# Side-chain replacements in a minibinder against a Gordonia MSMEG_0570 family protein

Target sequence: MPEMTVQVRWPDGLFRQYYSPSLVLHDHLAPGSYRVDDFRLRATTALEEASARVRAKYGFACTSAAASAEAIVSDAARHPDSAEVEVVSMYPPLPAHTVSTPVVASLHPGSTSGEKDS

Starting binder sequence: QSRLERIQERFARDAGMSPEQMRDFYNEYEGSQLGLTMLVRTARKMGYSEAEVRRIVEEEARRHAKRYPDRHYRPDLDQVLNQ

Here is the predicted structure of the unmutated complex.
């Protein structure tokens, strides 16, 4: 599966998920904090590349990548450029290419303190 | 020829895909958000009702989830159906 999602926390605490038809977002983003303007540029550039890969291989414009880019632009416009946005996670967390993926880096499974309080 | 196959072939014709490109596209994106989104858009263009479109999408998502139970990601069907 060549597709992925990115989970983002905006400066006001809003969580959003964005879809990409390509793993290329890993070339542009990693989990961590970004300025809003930097995240927007990185994410939309990556989605343009993802769309270009779909178009090159299959001959049609990728509306899902365009919709994600539009949503990111719209969400970013609600915040100052210098505010902080967090890339919380990216799924799958590793590229499909295994050559540069050290398996030992995943020994820290996310937060272990999260128990369900029900 | 199944309903799903007719929709997929219509999309491939509209996009100008060869039969090989169509097969490769669905091998990579079957049951994905992109694949389901294109299925919805094409079915609507062909005149399927919203109830039929929902059923087609839900059946394909279920079939794909059953076939690939270890997949990390599931498509957002509300987003798929609202696009």
């Amino acid at each position: 599966m060549p597709e992925m999602t990115v989970q983002v926390r905006w400066p006001d605490g809003l969580f959003r998920q964005y879809y990409s038809p390509s793993l290329v977002l890993h070339d542009h983003l990693a989990p961590g904090s970004y300025r809003v303007d930097d995240f927007r540029l990185r994410a939309t550039t990556a989605l343009e590349e993802a769309s270009a890969r779909v178009r090159a291989k299959y001959g049609f414009a990728c509306t899902s990548a365009a919709a994600s880019a539009e949503a990111i632009v719209s969400d970013a416009a609600r915040h100052p450029d210098s505010a902080e946005v967090e890339v919380v996670s990216m799924y799958p967390p590793l590229p499909a290419h295994t050559v540069s993926t050290p398996v030992v880096a995943s020994l820290h499974p996310g937060s272990t303190s999260g128990e369900k309080d029900s | 020829q199944s309903r799903l196959e007719r929709i997929q072939e219509r999309f491939a014709r509209d996009a100008g895909m060869s039969p090989e490109q169509m097969r490769d596209f669905y091998n990579e994106y079957e049951g994905s958000q992109l694949g389901l989104t294109m299925l919805v858009r094409t079915a609507r263009k062909m005149g399927y009702s919203e109830a039929e479109v929902r059923r087609i999408v839900e059946e394909e998502a279920r079939r794909h989830a059953k076939r690939y139970p270890d997949r990390h990601y599931r498509p957002d069907l509300d987003q798929v159906l609202n696009q």

All structures, and every judgement of whether binding rose, fell or held steady, came from computation rather than measurement.

## Step 1: Phe11Ile/Glu28Asp

Binder Phe11, in helix 1, rested against target Phe60, while Glu28, in helix 2, touched target Pro2, formed a salt bridge with Lys57 and hydrogen-bonded to Tyr58. The variant ranked about level, so the starting design was retained. The shorter Asp28 preserved all these interactions. Ile11 lost Phe60, but binder Met17 now reached that ring and may have compensated.

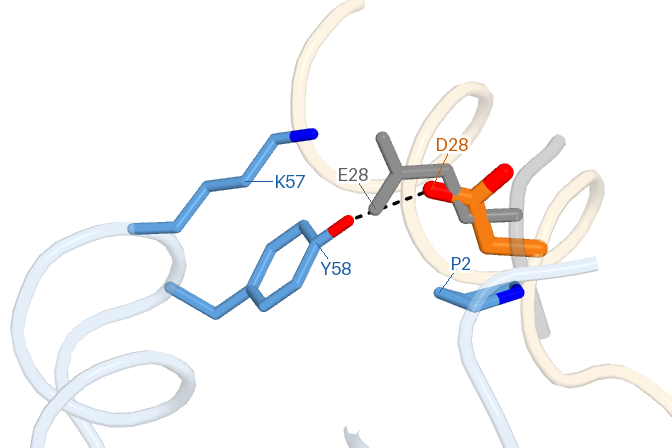
Glu28Asp beside target Pro2, Lys57 and Tyr58, with the old side chain gray, the new one orange and target residues blue. Dashes in these pictures mark polar contacts in a single prediction; the text counts only contacts that most of the models share.

## Step 2: Tyr29Phe/Leu34Met

Binder Tyr29, in helix 2, lay against target Pro2, Pro21 and Tyr58 and hydrogen-bonded to the Pro21 backbone. Leu34, in helix 3, contacted target Tyr19, Val54 and Cys62, with a backbone hydrogen bond to Tyr19. The modelled interaction got weaker. Met34 kept the leucine's contacts and added target Pro21 and Ser64. Phe29 still packed but, lacking a hydroxyl, lost the hydrogen bond, a plausible cost that could not be separated from the methionine's effect.

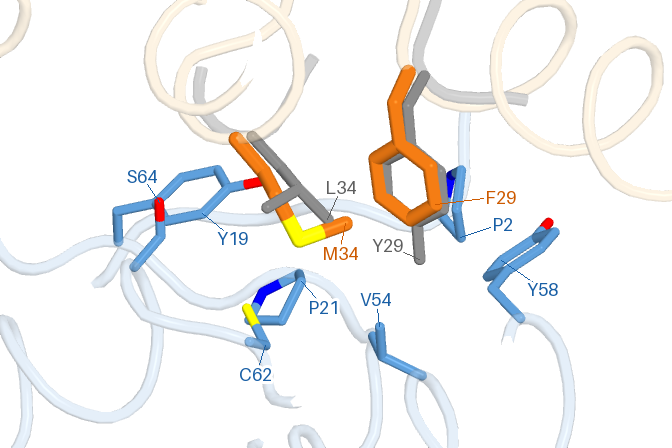
Leu34Met and Tyr29Phe among target Pro2, Tyr19, Pro21, Val54, Tyr58, Cys62 and Ser64.

## Step 3: Tyr29Val/Leu34Ala/Tyr73Arg

Binder Tyr29 and Leu34 both touched hydrophobic target side chains, and the loop residue Tyr73 lay on target Glu3, Thr5 and Tyr19. This variant was a far poorer predicted binder and could not be placed reliably on the target. Shrinking positions 29 and 34 probably left gaps, although Arg73 may also have contributed.

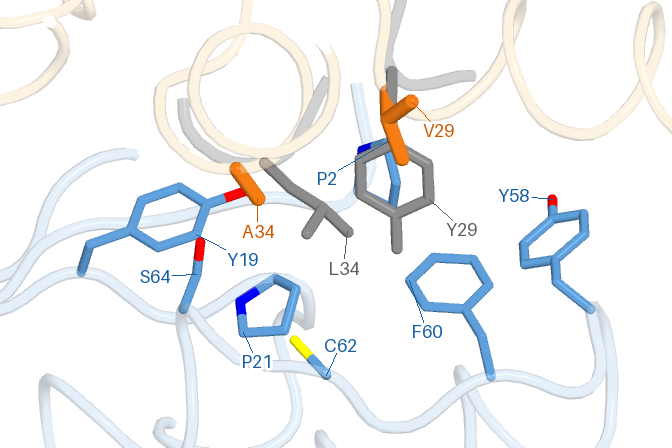
Leu34Ala and Tyr29Val laid onto the earlier design's pose, near target Pro2, Tyr19, Pro21 and Tyr58.

## Step 4: Leu34Glu/Tyr73Val

These replacements removed the binder leucine touching target Val54 and the tyrosine touching target Tyr19. The design ranked lower. Glu34 hydrogen-bonded to the side chain and backbone of target Ser64 but lost Val54, while Val73 exchanged Tyr19 for Met4 and Tyr91. Binder Gln21 also lost its bond to the target's Lys57 backbone. The new hydrogen bonds may not have repaid the cost of putting a charge in largely nonpolar surroundings.

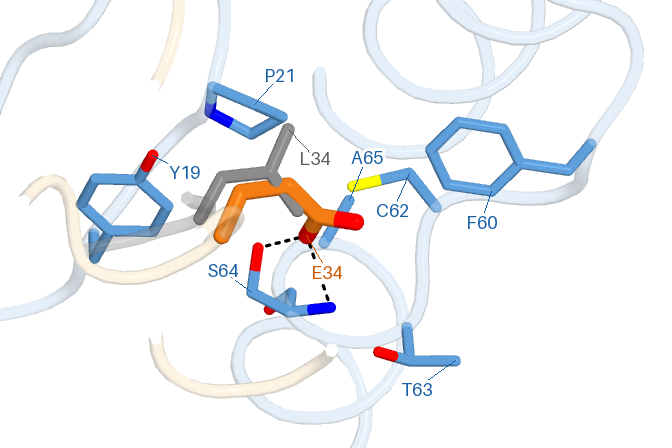
Leu34Glu near target Tyr19, Phe60, Cys62 and Ser64.

## Step 5: Phe25Asn/His64Gln

Binder Phe25, in helix 2, packed against target Tyr58 and Phe60, whereas binder His64, in helix 4, only grazed target Met1. The result was a poorer predicted binder with an uncertain binding geometry. Asn25 was the likelier cause, since a small polar amide cannot reproduce the packing of one aromatic ring against others.

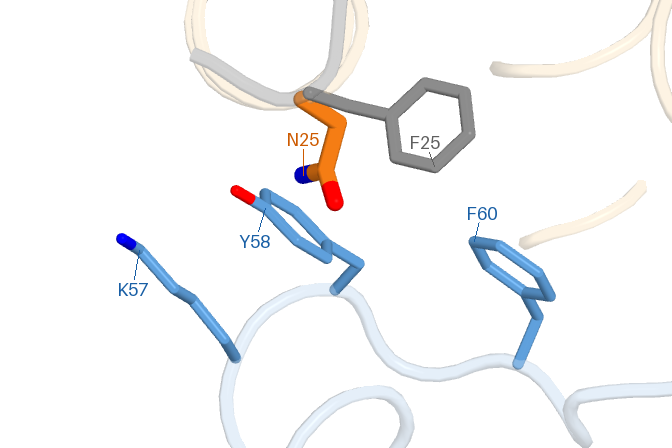
Phe25Asn laid onto the earlier design's pose, beside target Lys57, Tyr58 and Phe60.

## Step 6: Leu34Ile/Gln83Trp

Binder Leu34 contacted target Tyr19, Val54 and Cys62, and the C-terminal Gln83 had no consistent partner. The modelled interaction weakened, and no dependable arrangement of the complex emerged. Isoleucine is as hydrophobic as leucine but branches nearer the backbone, so shape may have mattered, though the bulky tryptophan could not be excluded.

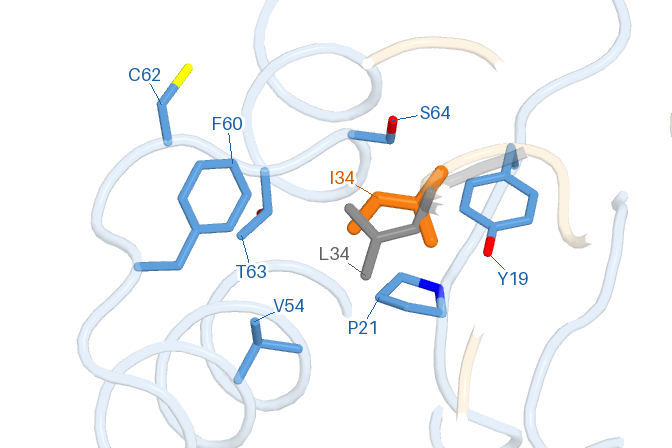
Leu34Ile among target Tyr19, Pro21, Val54, Phe60 and Cys62.

## Step 7: Phe11Tyr/Gln33Phe

Binder Phe11 touched target Phe60. Gln33, in helix 3, leaned on target Tyr19 and made a backbone hydrogen bond to Glu3. The pair ranked lower, with the binder's placement unresolved. A hydroxyl beside the nonpolar Phe60, or a nonpolar ring near the target's Glu3 and Ser64, might have been unfavorable.

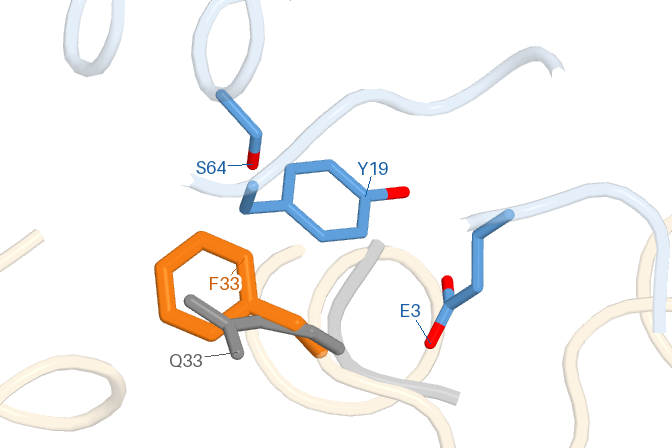
Gln33Phe beside target Glu3, Tyr19 and Ser64.

## Step 8: Gln21Thr/Tyr73Gln

Binder Gln21, in helix 2, hydrogen-bonded to the backbone of target Lys57, and Tyr73 covered target Glu3, Thr5 and Tyr19. The modelled interaction got stronger, and this became the best design so far. Thr21 packed on target Tyr58, Gln73 touched Tyr91, and binder Met17 reached Phe60. Meanwhile, binder Tyr29 lost its packing on target Pro21, and Leu34 its packing on Tyr19 and Cys62. Closer enclosure of the target's Tyr58 and Phe60 may have outweighed these losses, but neither replacement was tested alone.

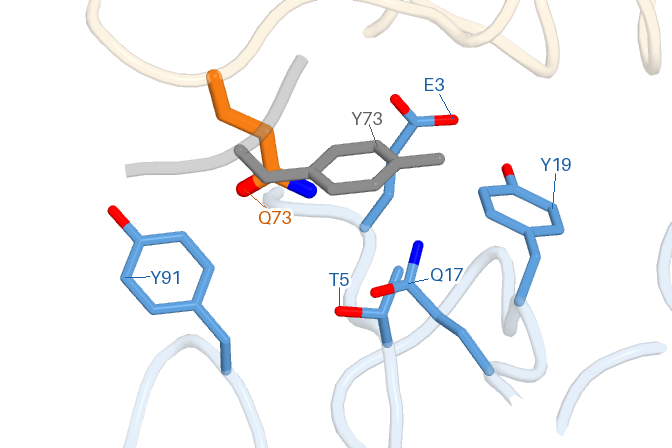
Tyr73Gln near target Glu3, Thr5, Tyr19 and Tyr91.

## Step 9: Phe25Met/Leu34Met

In the best design so far, binder Phe25 touched target Tyr58 and Phe60, and Leu34 now touched Val54 and Phe60. With methionine at both positions, the design ranked far lower and had no trustworthy docked structure. Hydrophobicity alone was apparently insufficient, perhaps because flexible chains lacked the defined shapes of the ring and the branched leucine.

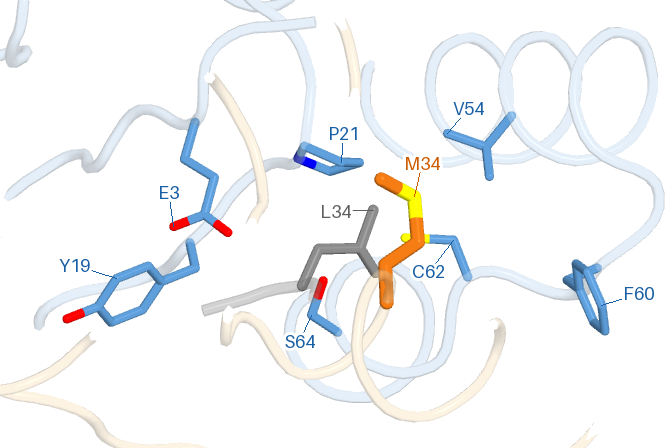
Leu34Met near target Tyr19, Pro21, Val54, Phe60 and Cys62.

## Step 10: Phe11Tyr/Leu34Ser

Binder Phe11 and Leu34 both contacted target Phe60, and the leucine also met Val54. The modelled interaction became much weaker, leaving the binder's position uncertain. Both replacements brought hydroxyls to a nonpolar patch, and serine also removed bulk, so poorer hydrophobic packing was a reasonable explanation.

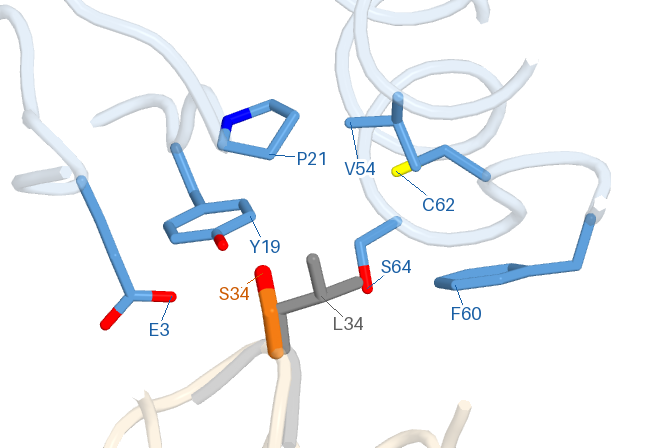
Leu34Ser laid onto the earlier design's pose, near target Pro21, Val54, Phe60 and Cys62.

## Step 11: Phe11Asn/Arg41Lys

Binder Phe11 lay on target Phe60, and Arg41, in helix 3, on target Thr63. A much poorer predicted binder resulted. Asn11 made no lasting contact and Lys41 only brushed Thr63, although binder Gln73 gained a hydrogen bond to target Thr5. Ile11 had lost Phe60 without evident penalty, so that loss alone hardly explained the drop. The polar asparagine may have unsettled the binder's own packing.

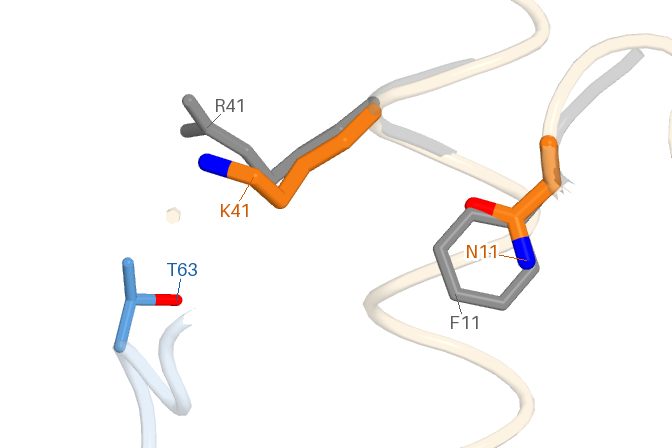
Arg41Lys and Phe11Asn with target Thr63, the old binder laid onto the new pose.

## Step 12: Gly35Ala/Arg41His

Both positions lay in binder helix 3, where Gly35 had no regular target contact and Arg41 touched target Thr63. The variant ranked higher and became the best design so far. Neither new residue engaged the target steadily, but binder Leu34 gained target Pro21 and Cys62, and Gln73 hydrogen-bonded to the Glu3 backbone. Alanine favors helices more than glycine does and may have steadied the neighboring leucine, though the histidine's share was unknown.

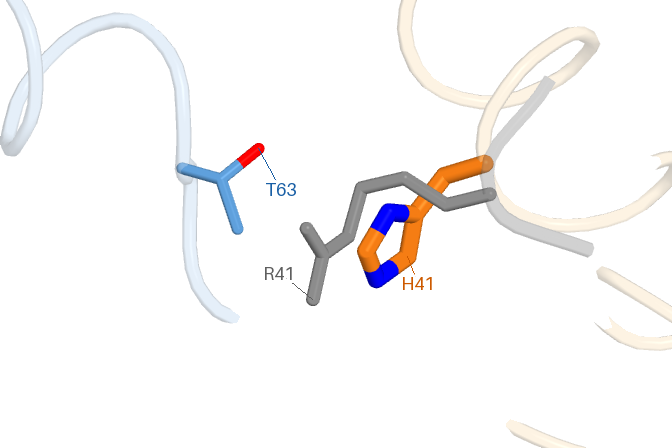
Arg41His beside target Thr63.

## Step 13: Glu30Tyr/Gln73Tyr

Of these binder loop residues, Glu30 skimmed target Met1, while Gln73 touched target Tyr91 and bonded to the Glu3 backbone. The design fell far lower in the ranking. Tyr30 remained marginal to the interface, whereas the restored Tyr73 packed on target Glu3, Thr5 and Tyr91 and hydrogen-bonded to Glu3. These contacts did not explain the decline.

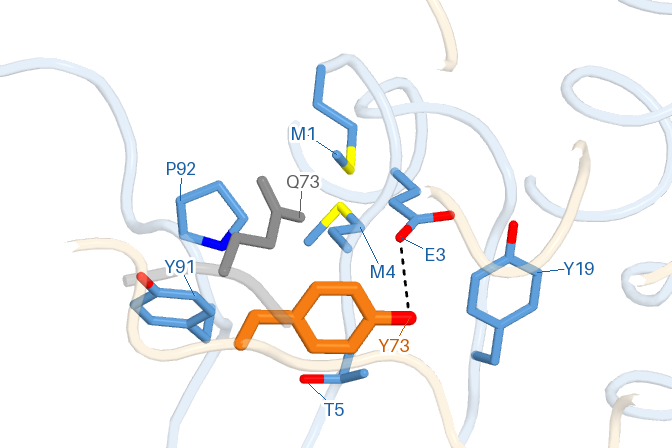
Gln73Tyr near target Glu3, Thr5, Tyr19 and Tyr91.

## Step 14: Met17Asp/Tyr29Met

The binder's loop residue Met17 lay against target Tyr58 and Phe60. Tyr29 touched target Pro2 and Tyr58 and bonded to the Pro21 backbone. The modelled interaction was far weaker, and the complex could not be predicted with confidence. Aspartate brought charge to an aromatic patch, while methionine offered neither ring nor hydroxyl, so either could have been responsible.

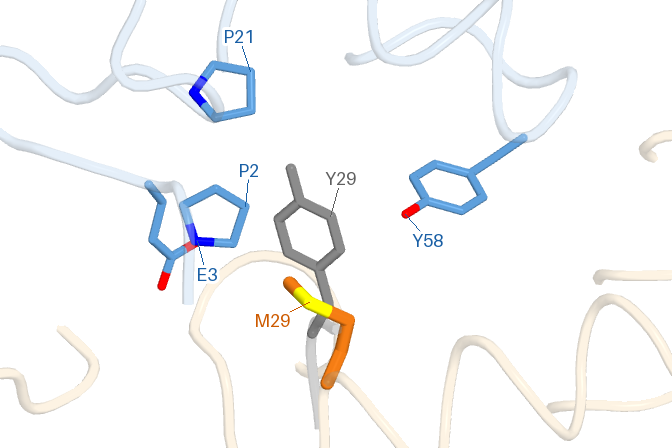
Tyr29Met laid onto the earlier design's pose, beside target Pro2, Glu3, Pro21 and Tyr58.

## Step 15: Gln33His/Val40Ala/Lys45Arg

In binder helix 3, Gln33 packed on target Tyr19 and bonded through its backbone to Glu3, while Val40 and Lys45 had no stable target contacts. The variant was a better predicted binder and was carried forward. His33 kept the glutamine's interactions and added a hydrogen bond to target Ser64, while Ala40 and Arg45 remained unengaged. Binder His41 and the Gln83 backbone now bonded to target Thr63, and Gln83 touched Ala67. The bonds from binder Leu34 to target Tyr19 and from Gln73 to Glu3 were lost. A ring able to hydrogen-bond plausibly suited position 33, but its contribution was not isolated.

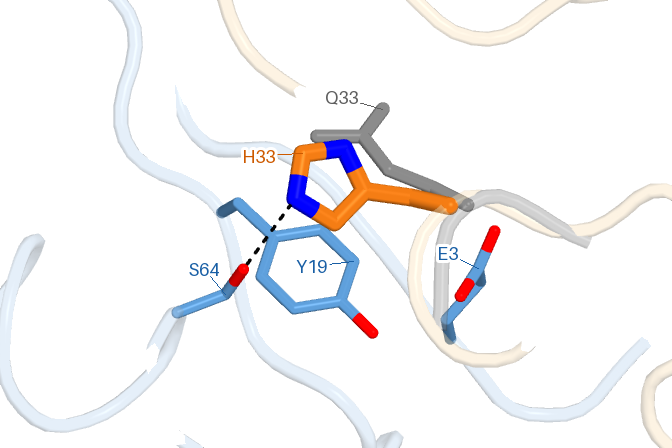
Gln33His beside target Glu3, Tyr19 and Ser64.

## Step 16: Thr21Met/Asp24Trp/Gln83Tyr

In helix 2, binder Thr21 rested on target Tyr58, which Asp24 only just reached. Binder Gln83 hydrogen-bonded to target Thr63 and Ser64 and packed on Ser64 and Ala67. The design ranked much lower, without a credible bound arrangement, and was set aside. All these replacements added bulk, which may have crowded target Tyr58 or disrupted the terminal hydrogen bonds.

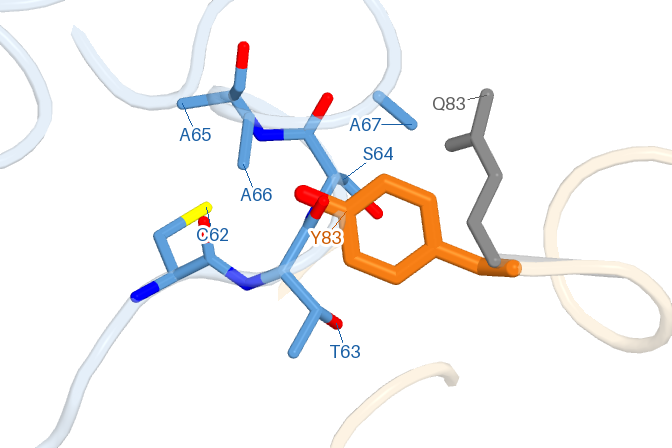
Gln83Tyr laid onto the earlier design's pose, near target Thr63, Ser64 and Ala67.

## The overall best design

The design from step 15 ranked far higher than the start, and its interface was predicted with confidence. It carried Gln21Thr/Gln33His/Gly35Ala/Val40Ala/Arg41His/Lys45Arg/Tyr73Gln.

Final binder sequence: QSRLERIQERFARDAGMSPETMRDFYNEYEGSHLALTMLAHTARRMGYSEAEVRRIVEEEARRHAKRYPDRHQRPDLDQVLNQ

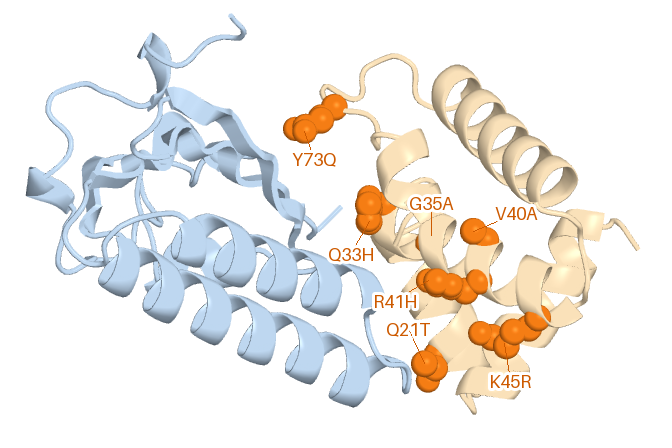
The final complex, with the target pale blue, the binder pale orange and side chains differing from the start as orange spheres.

## What the predictions favored

Because replacements always came in groups, preferences at single positions remained inferences. The predictions favored hydrophobic cover for target Tyr58 and Phe60, supplied by binder Phe11, Ala15, Met17, Phe25 and Met38, with the compact Thr21 alongside. They favored leucine at binder position 34, against target Pro21, Val54, Phe60 and Cys62, and tyrosine at 29, whose ring packed while its hydroxyl could reach the target's Pro21 backbone. Every variant that altered position 25, 29 or 34 ranked lower.

Around target Thr63 and Ser64, the predictions favored hydrogen-bonding residues, namely binder His33, His41 and Gln83. Glutamine at 73, beside target Tyr91, and helix-forming alanine at 35 also accompanied gains. The changes to avoid were polar or charged groups at binder positions 11, 17, 25 and 34, smaller or more flexible substitutes at 25, 29 and 34, and, less certainly, large aromatics at 24, 30, 73 and 83.